# Refining a minibinder against a DUF7678 domain-containing protein

The target is a DUF7678 domain-containing protein from the Terrabacteria group.

Target sequence: MKIDRNAFDARRSNWVSGSHDGYTFEAKVFAEPSMFGIPTPRFEDGGNVSKLVIRDAEGREVYAYDRGPCYGETVPHYADVANEIVAALEAEFCEEA

Starting binder: SEAEDIAAHRELRREMRRIIRMIIALYNSKDANSAENQRLIRELERQLRRYIRESKEIIRRLRRYQDDDDDN

Modelled complex:
């Protein structure tokens, strides 16, 4: 998995981008979980990722979350890819003890 | 009130997760393409879309209480 965090590290943006298994993604990440974040096993009331868009190799948007589910969350393969991305972003950016 | 909307948001999120898990399980089942399972998937998708609409309205109110247009 590749995560481009240049803008985040430069403190210009909370947006990160990357690629995973032929998909590309853009996500809004925070150091702490919130009630707007995608629920995860560790943070069932919301994690540190409040927005996530996943595109396939042809650039089509196959999954979207914007402070709540939007599209793609019920397609098993896209849900699996999203869960893997969110877990990596939680590990990389979330500072919750 | 804000407290009521926070509680409603938490409950609605649990319900949406439950429905999402059910739909995924039906898609992964051996009988996914049966007429019965496709009808159930459609009904669950309709319920999920209703909850998504409710969730968006609650989120809109929560942002106004907190004056939090751009934080999340």
């Amino acid at each position: 998995m590749k995560i481009d965090r240049n803008a985040f590290d430069a403190r210009r943006s909370n947006w990160v981008s990357g690629s995973h298994d032929g998909y590309t993604f853009e996500a809004k990440v925070f150091a702490e979980p919130s009630m707007f974040g995608i629920p995860t096993p560790r943070f069932e009331d919301g994690g540190n990722v409040s927005k996530l868009v996943i595109r396939d190799a042809e650039g089509r948007e196959v999954y979207a979350y914007d402070r709540g589910p939007c599209y793609g969350e019920t397609v098993p393969h896209y849900a699996d890819v999203a869960n893997e991305i969110v877990a990596a972003l939680e590990a990389e950016f979330c500072e919750e003890a | 009130s804000e407290a009521e909307d926070i509680a409603a948001h938490r409950e609605l999120r649990r319900e949406m997760r439950r429905i999402i898990r059910m739909i995924i399980a039906l898609y992964n089942s051996k009988d996914a393409n049966s007429a019965e399972n496709q009808r159930l998937i459609r009904e669950l998708e309709r319920q999920l879309r209703r909850y998504i609409r409710e969730s968006k309205e609650i989120i809109r109110r929560l942002r106004r209480y907190q004056d939090d247009d751009d934080d999340n």

Nothing here is measured: all structures and outcomes are computed predictions.

## Round 1: E45L, Q66R, N72Q

Predicted effect on affinity of E45L, Q66R and N72Q: detrimental. On binder helix 2, leucine still touches target T74 but cannot hydrogen-bond to it as glutamate does. R66 only grazes target M35, while Q72 in the binder's tail settles against target F30 and F36. No single mutation can be blamed, and the starting design remains the template.

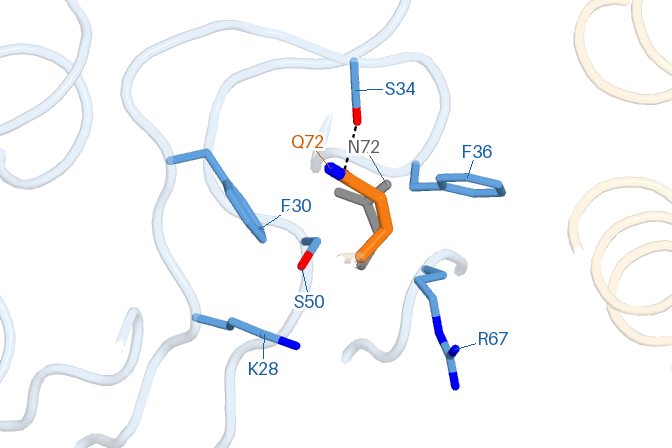
N72Q, with the old side chain gray, the new one orange, and target K28, F30, S34, F36, S50 and R67 blue. Dashes in these pictures mark polar contacts in a single prediction; the text goes by what most predictions agree on, which may be fewer bonds.

## Round 2: D71W

The D71W variant is expected to bind on par with the template. The tail aspartate only brushes target K28, whereas tryptophan lies against target F36 and hydrogen-bonds through its backbone to target R67. Binder L62 loses contact with target M35, perhaps offsetting the gain. The mutation is not kept.

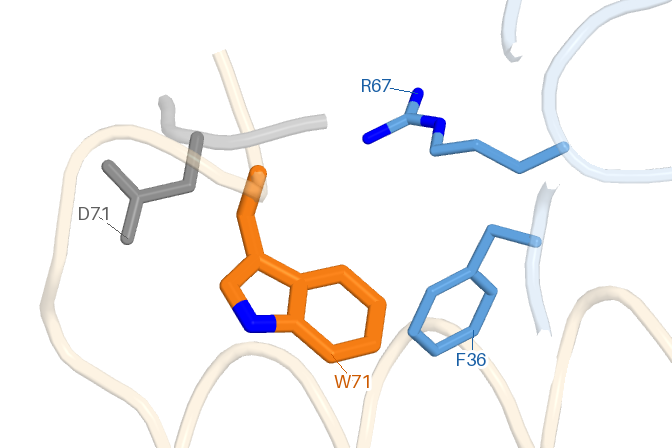
D71W beside target F36 and R67.

## Round 3: Y27F, E45L, L48A

Predicted affinity after Y27F, E45L and L48A: greatly reduced. In the template, Y27 on helix 1 rests on target T74 and P76, E45 hydrogen-bonds to that threonine, and L48 sits at its edge. The variant cannot be placed reliably on the target, so its contacts offer no explanation. The template stays.

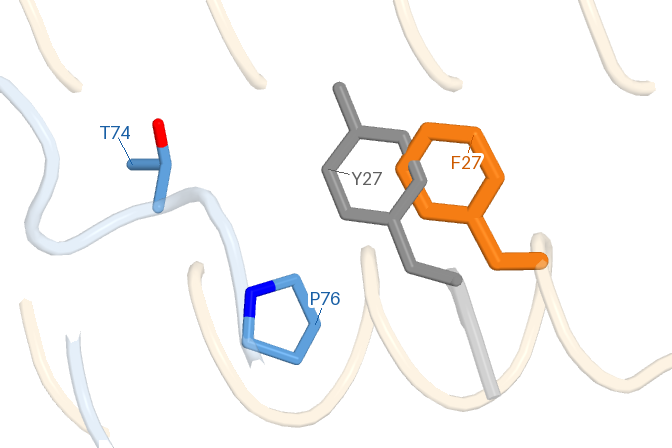
Y27F with target T74 and P76.

## Round 4: L48Y

With L48Y, affinity for the target is predicted to decrease. Replacing a leucine that makes little contact, this helix 2 tyrosine hydrogen-bonds to target E73 and leans on T74. However, binder I24 loses target T74 and P76, and binder R17 loses target P39. The larger ring may make its contacts at the expense of helix 1. It is discarded.

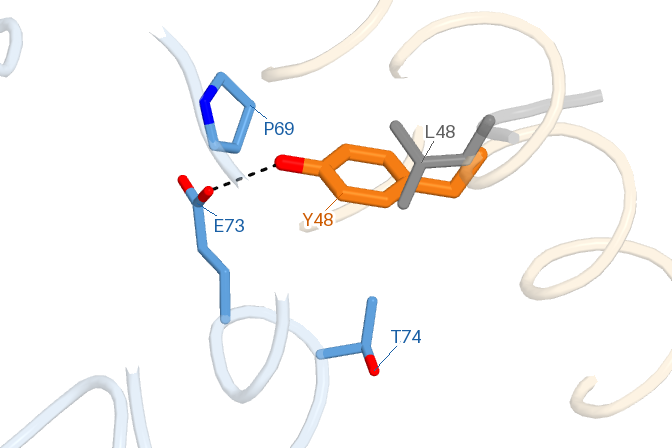
L48Y near target P69, E73 and T74.

## Round 5: R14M, M16R, I20L

Let's talk about R14M, M16R and I20L. Together they are predicted to hurt binding severely. On the template's helix 1, R14 skims target D45, M16 covers target P69 and I20 meets target E73. No trustworthy complex emerges for the variant, which is dropped. A charge beside the nonpolar proline ring is one possible cause, though this round does not isolate it.

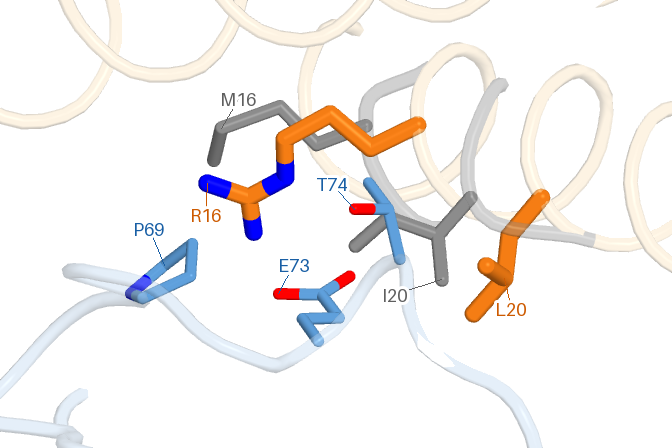
I20L and M16R with target P69, E73 and T74.

## Round 6: R17M, N28W, E45Q

The R17M, N28W, E45Q variant is modelled to bind worse. Binder M17 gives up arginine's hydrogen bond to the backbone of target E44 and most of its contact with P39. W28 touches target P76 as asparagine does, and Q45 keeps the hydrogen bond to target T74 but not the close fit. Looser packing may be responsible, and the template is retained.

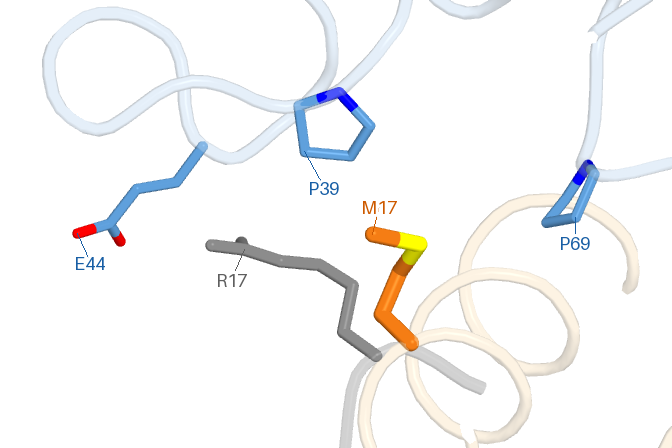
R17M near target P39, E44 and P69.

## Round 7: Y27H, L40R, N72Y

Effect on affinity of Y27H, L40R and N72Y: none expected. Binder H27 holds target P76 but lets go of T74, and position 40 stays off the interface. Unlike the loosely placed asparagine, Y72 nestles against target F30, F36 and R67, with a backbone hydrogen bond to S50. Gains and losses may cancel, and nothing is carried forward.

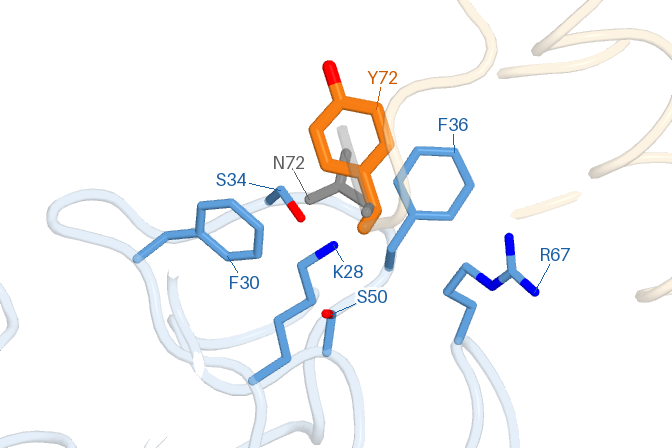
N72Y among target K28, F30, S34, F36, S50 and R67.

## Round 8: D69W

The D69W variant is expected to bind about as well as the template. The tail aspartate only grazes target R67, and tryptophan finds no lasting partner. A large side chain seems to add little without a surface to lie on, and the template stands.

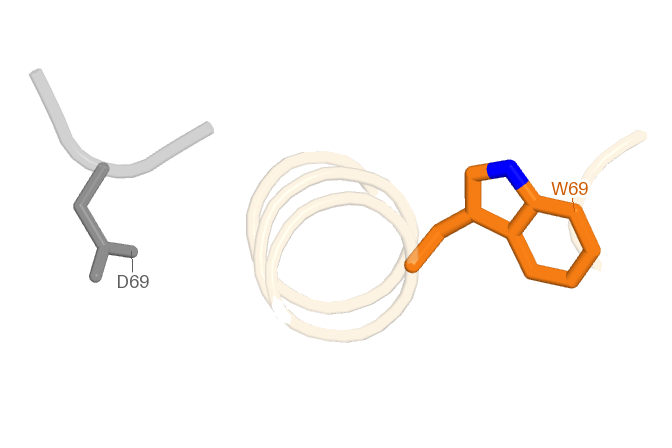
D69W, with the old binder laid onto the new pose and no target residue close enough to draw.

## Round 9: R63L

Predicted affinity after R63L: improved. On binder helix 2, R63 holds a positive charge close to target R67, which is also positive. Leucine instead fits against target F36 and R67. It probably both relieves repulsion and supplies a nonpolar surface suited to the phenyl ring and arginine's hydrocarbon stem. This variant becomes the template.

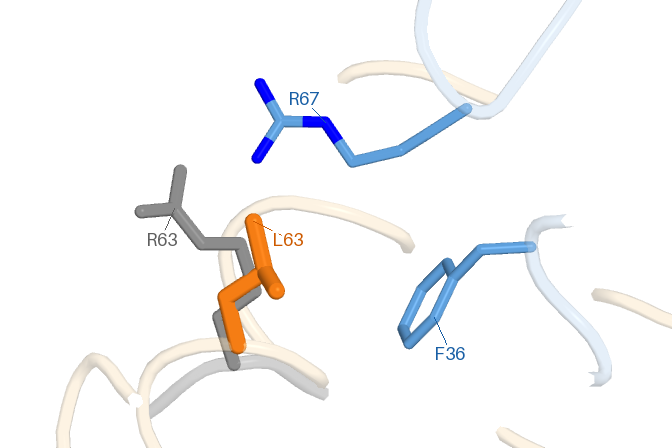
R63L beside target F36 and R67.

## Round 10: M16R

With M16R, affinity is predicted to fall sharply. Arginine still touches target P69, but its helix 1 neighbours suffer: R13 loses its hydrogen bond to the backbone of target G37, and R17 loses target P39 and E44. New contacts near the binder's tail do not compensate. The site appears to need methionine's nonpolar character, which may also help explain round 5. M16 stays.

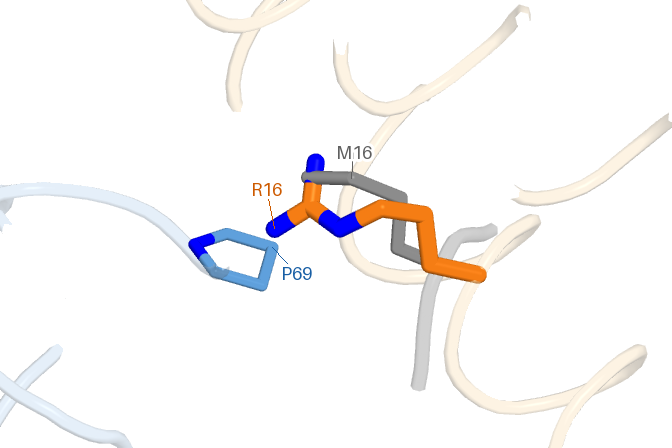
M16R beside target P69.

## Round 11: R17Q, N28R, N72Y

Let's talk about R17Q, N28R and N72Y. The combination is predicted to help binding. Binder Q17 keeps contact with target P39, though the hydrogen bond to E44 goes. R28 stays on target P76 and adds a salt bridge to D80. Y72 retains target F36 and trades a backbone hydrogen bond to S50 for contact with S34 and R67. Elsewhere, binder I20 loses target T74.

The new charge pair is a plausible contributor, but no variant isolates it. All three mutations enter the template.

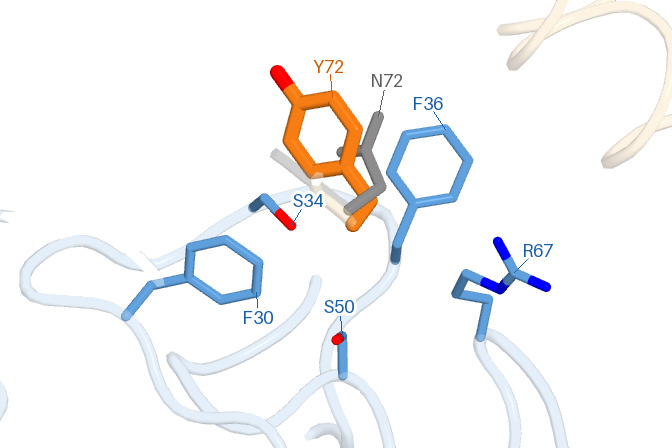
N72Y among target F30, S34, F36, S50 and R67.

## Round 12: I20H

The I20H variant is expected to bind worse. Where isoleucine simply rests on target E73, histidine also hydrogen-bonds to its backbone and reaches T74. Yet binder E45 loses its hold on that threonine, and binder R28 slips off target P76. The polar ring may unsettle a snug patch by more than its hydrogen bond repays. The template keeps I20.

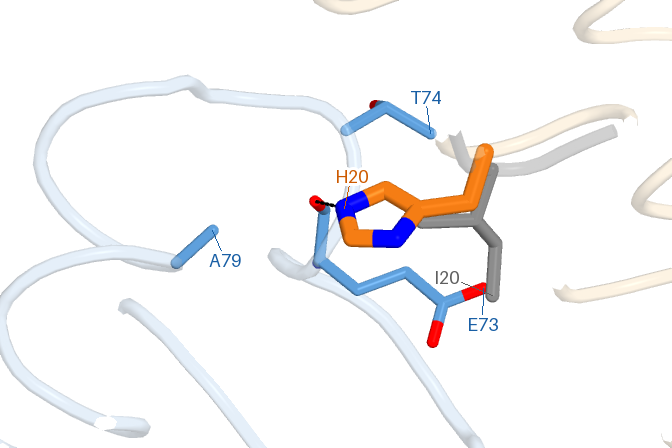
I20H near target E73, T74 and A79.

## Round 13: E36A

Effect on affinity of E36A: none expected. Neither glutamate nor alanine at this helix 2 position makes lasting contact with the target, which likely explains the indifference. The template is unchanged.

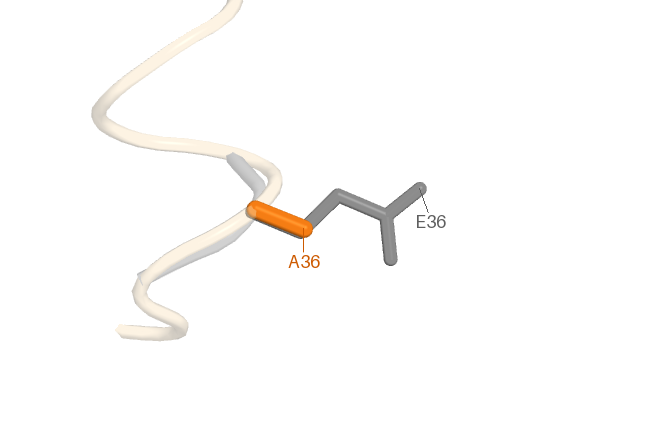
E36A, with no target residue close enough to draw.

## Round 14: I20H, I24Q, I59V

The I20H, I24Q, I59V variant is predicted to show weaker binding than the template. Binder H20 and Q24 both hydrogen-bond to the backbone of target E73, but position 24 no longer covers target T74 and P76. Binder E45 and L48 also lose their contacts, while V59 preserves those with target F36 and R67. As in round 12, exchanging nonpolar fit for hydrogen bonds seems a poor trade here. The set is dropped.

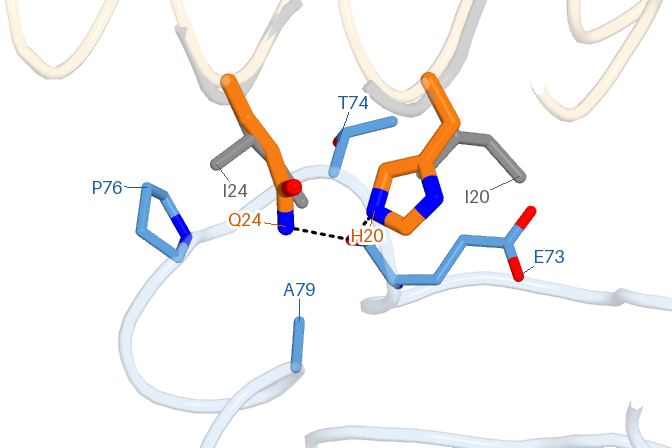
I24Q and I20H with target E73, T74, P76 and A79.

## Round 15: E45N, R46A, Q66M

Predicted affinity after E45N, R46A and Q66M: unchanged. The shorter N45 hardly reaches target T74, and position 46 has no steady partner either way. M66 gains contact with target F36 as binder L62 loses target M35. The E45 hydrogen bond is apparently either dispensable or compensated for. The template stays.

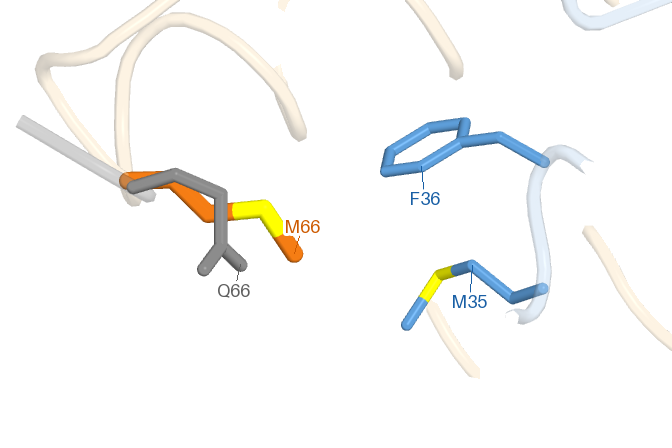
Q66M beside target M35 and F36.

## Round 16: M16D, L48Y, R49G

With M16D, L48Y and R49G, affinity is expected to decrease. Binder D16 largely withdraws from target P69, and position 48 moves from target E73 to P69 and T74. G49 forfeits arginine's salt bridge to target E73 and its hydrogen bond to the C70 backbone. Glycine also tends to destabilize helices. Any of the three could contribute, and none is kept.

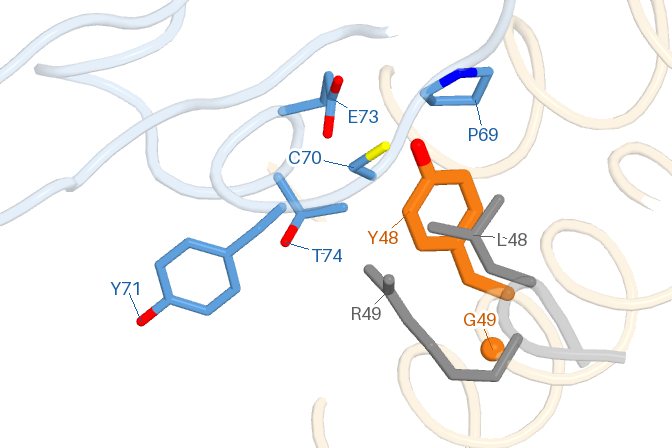
L48Y and R49G with target P69, C70, Y71, E73 and T74.

## Round 17: R10Q

Let's talk about R10Q. It is not predicted to change binding. Glutamine on helix 1 loses arginine's salt bridge to target D45 and forms nothing steady in its place. The bridge may be worth little, as is common for charge pairs that compete with water. The template keeps R10.

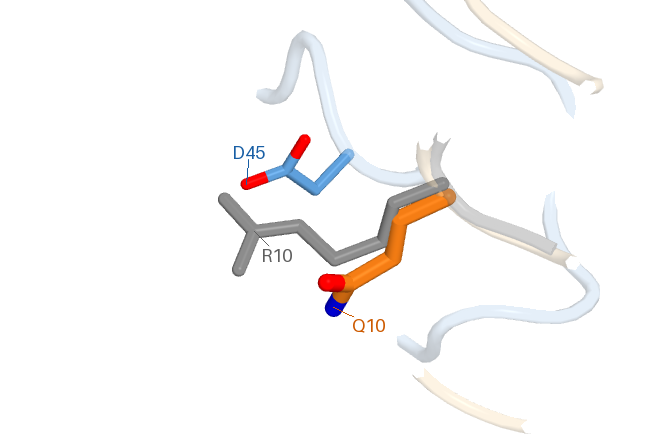
R10Q near target D45.

## Round 18: R46A

The R46A variant is modelled to bind no differently. As in round 15, neither side chain at this helix 2 position engages the target, so there seems to be little to lose. The mutation is not adopted.

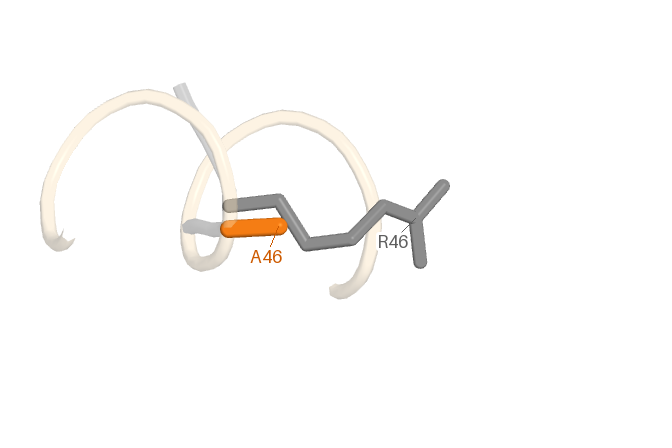
R46A, with no target residue near enough to show.

## Round 19: I23V, L62N, L63M

Predicted effect on affinity of I23V, L62N and L63M: detrimental. Binder V23 still meets target T74, but N62 abandons target M35 and F36, and M63 abandons target F36 and R67. The binder shifts, gaining contacts along helix 1 while its Y72 leaves target F36. Losing the paired leucines is a likely cause, though the mutations are not separated. The template stands.

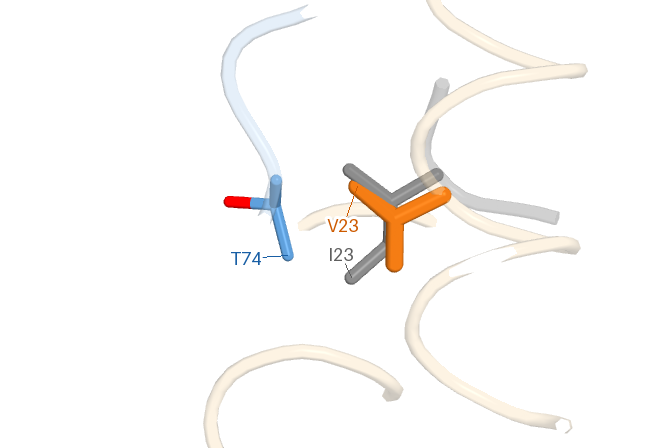
I23V beside target T74.

## What the target wants

The best design carries R17Q, N28R, R63L and N72Y, and is predicted to bind far better than the starting one.

Final binder: SEAEDIAAHRELRREMQRIIRMIIALYRSKDANSAENQRLIRELERQLRRYIRESKEIIRRLLRYQDDDDDY

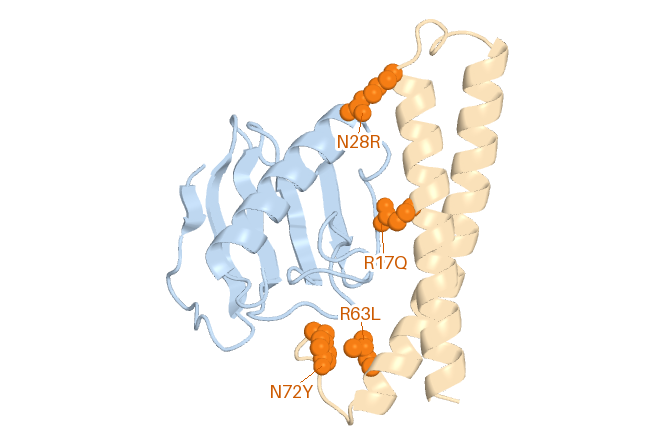
The final complex, with the target pale blue, the binder pale orange and side chains that differ from the start as orange spheres.

The predictions favor nonpolar side chains over two target patches. Binder I59, L62 and L63 cover the region of target M35, F36 and R67, joined by the aromatic Y72 from the tail. Binder M16, I20, I23, I24, Y27, L48 and I52 line target P69, E73, T74 and P76.

Polar contacts complete the modelled interface. Binder H9 and R13, never mutated, hydrogen-bond to the target backbone, and binder Q17 lies against target P39. Arginines at binder positions 28 and 49 pair with target D80 and E73, although neither is tested alone. Single mutations at binder positions 10, 36, 46, 69 and 71 make little predicted difference.

The clearest single gain comes from replacing a positive charge near target R67 with leucine. The predictions disfavor a charge at binder position 16, histidine at 20 and tyrosine at 48, and less certainly polar residues at 24 and 62 or glycine at 49. Against this target, they favor preserving a close nonpolar fit over adding hydrogen bonds that disturb it.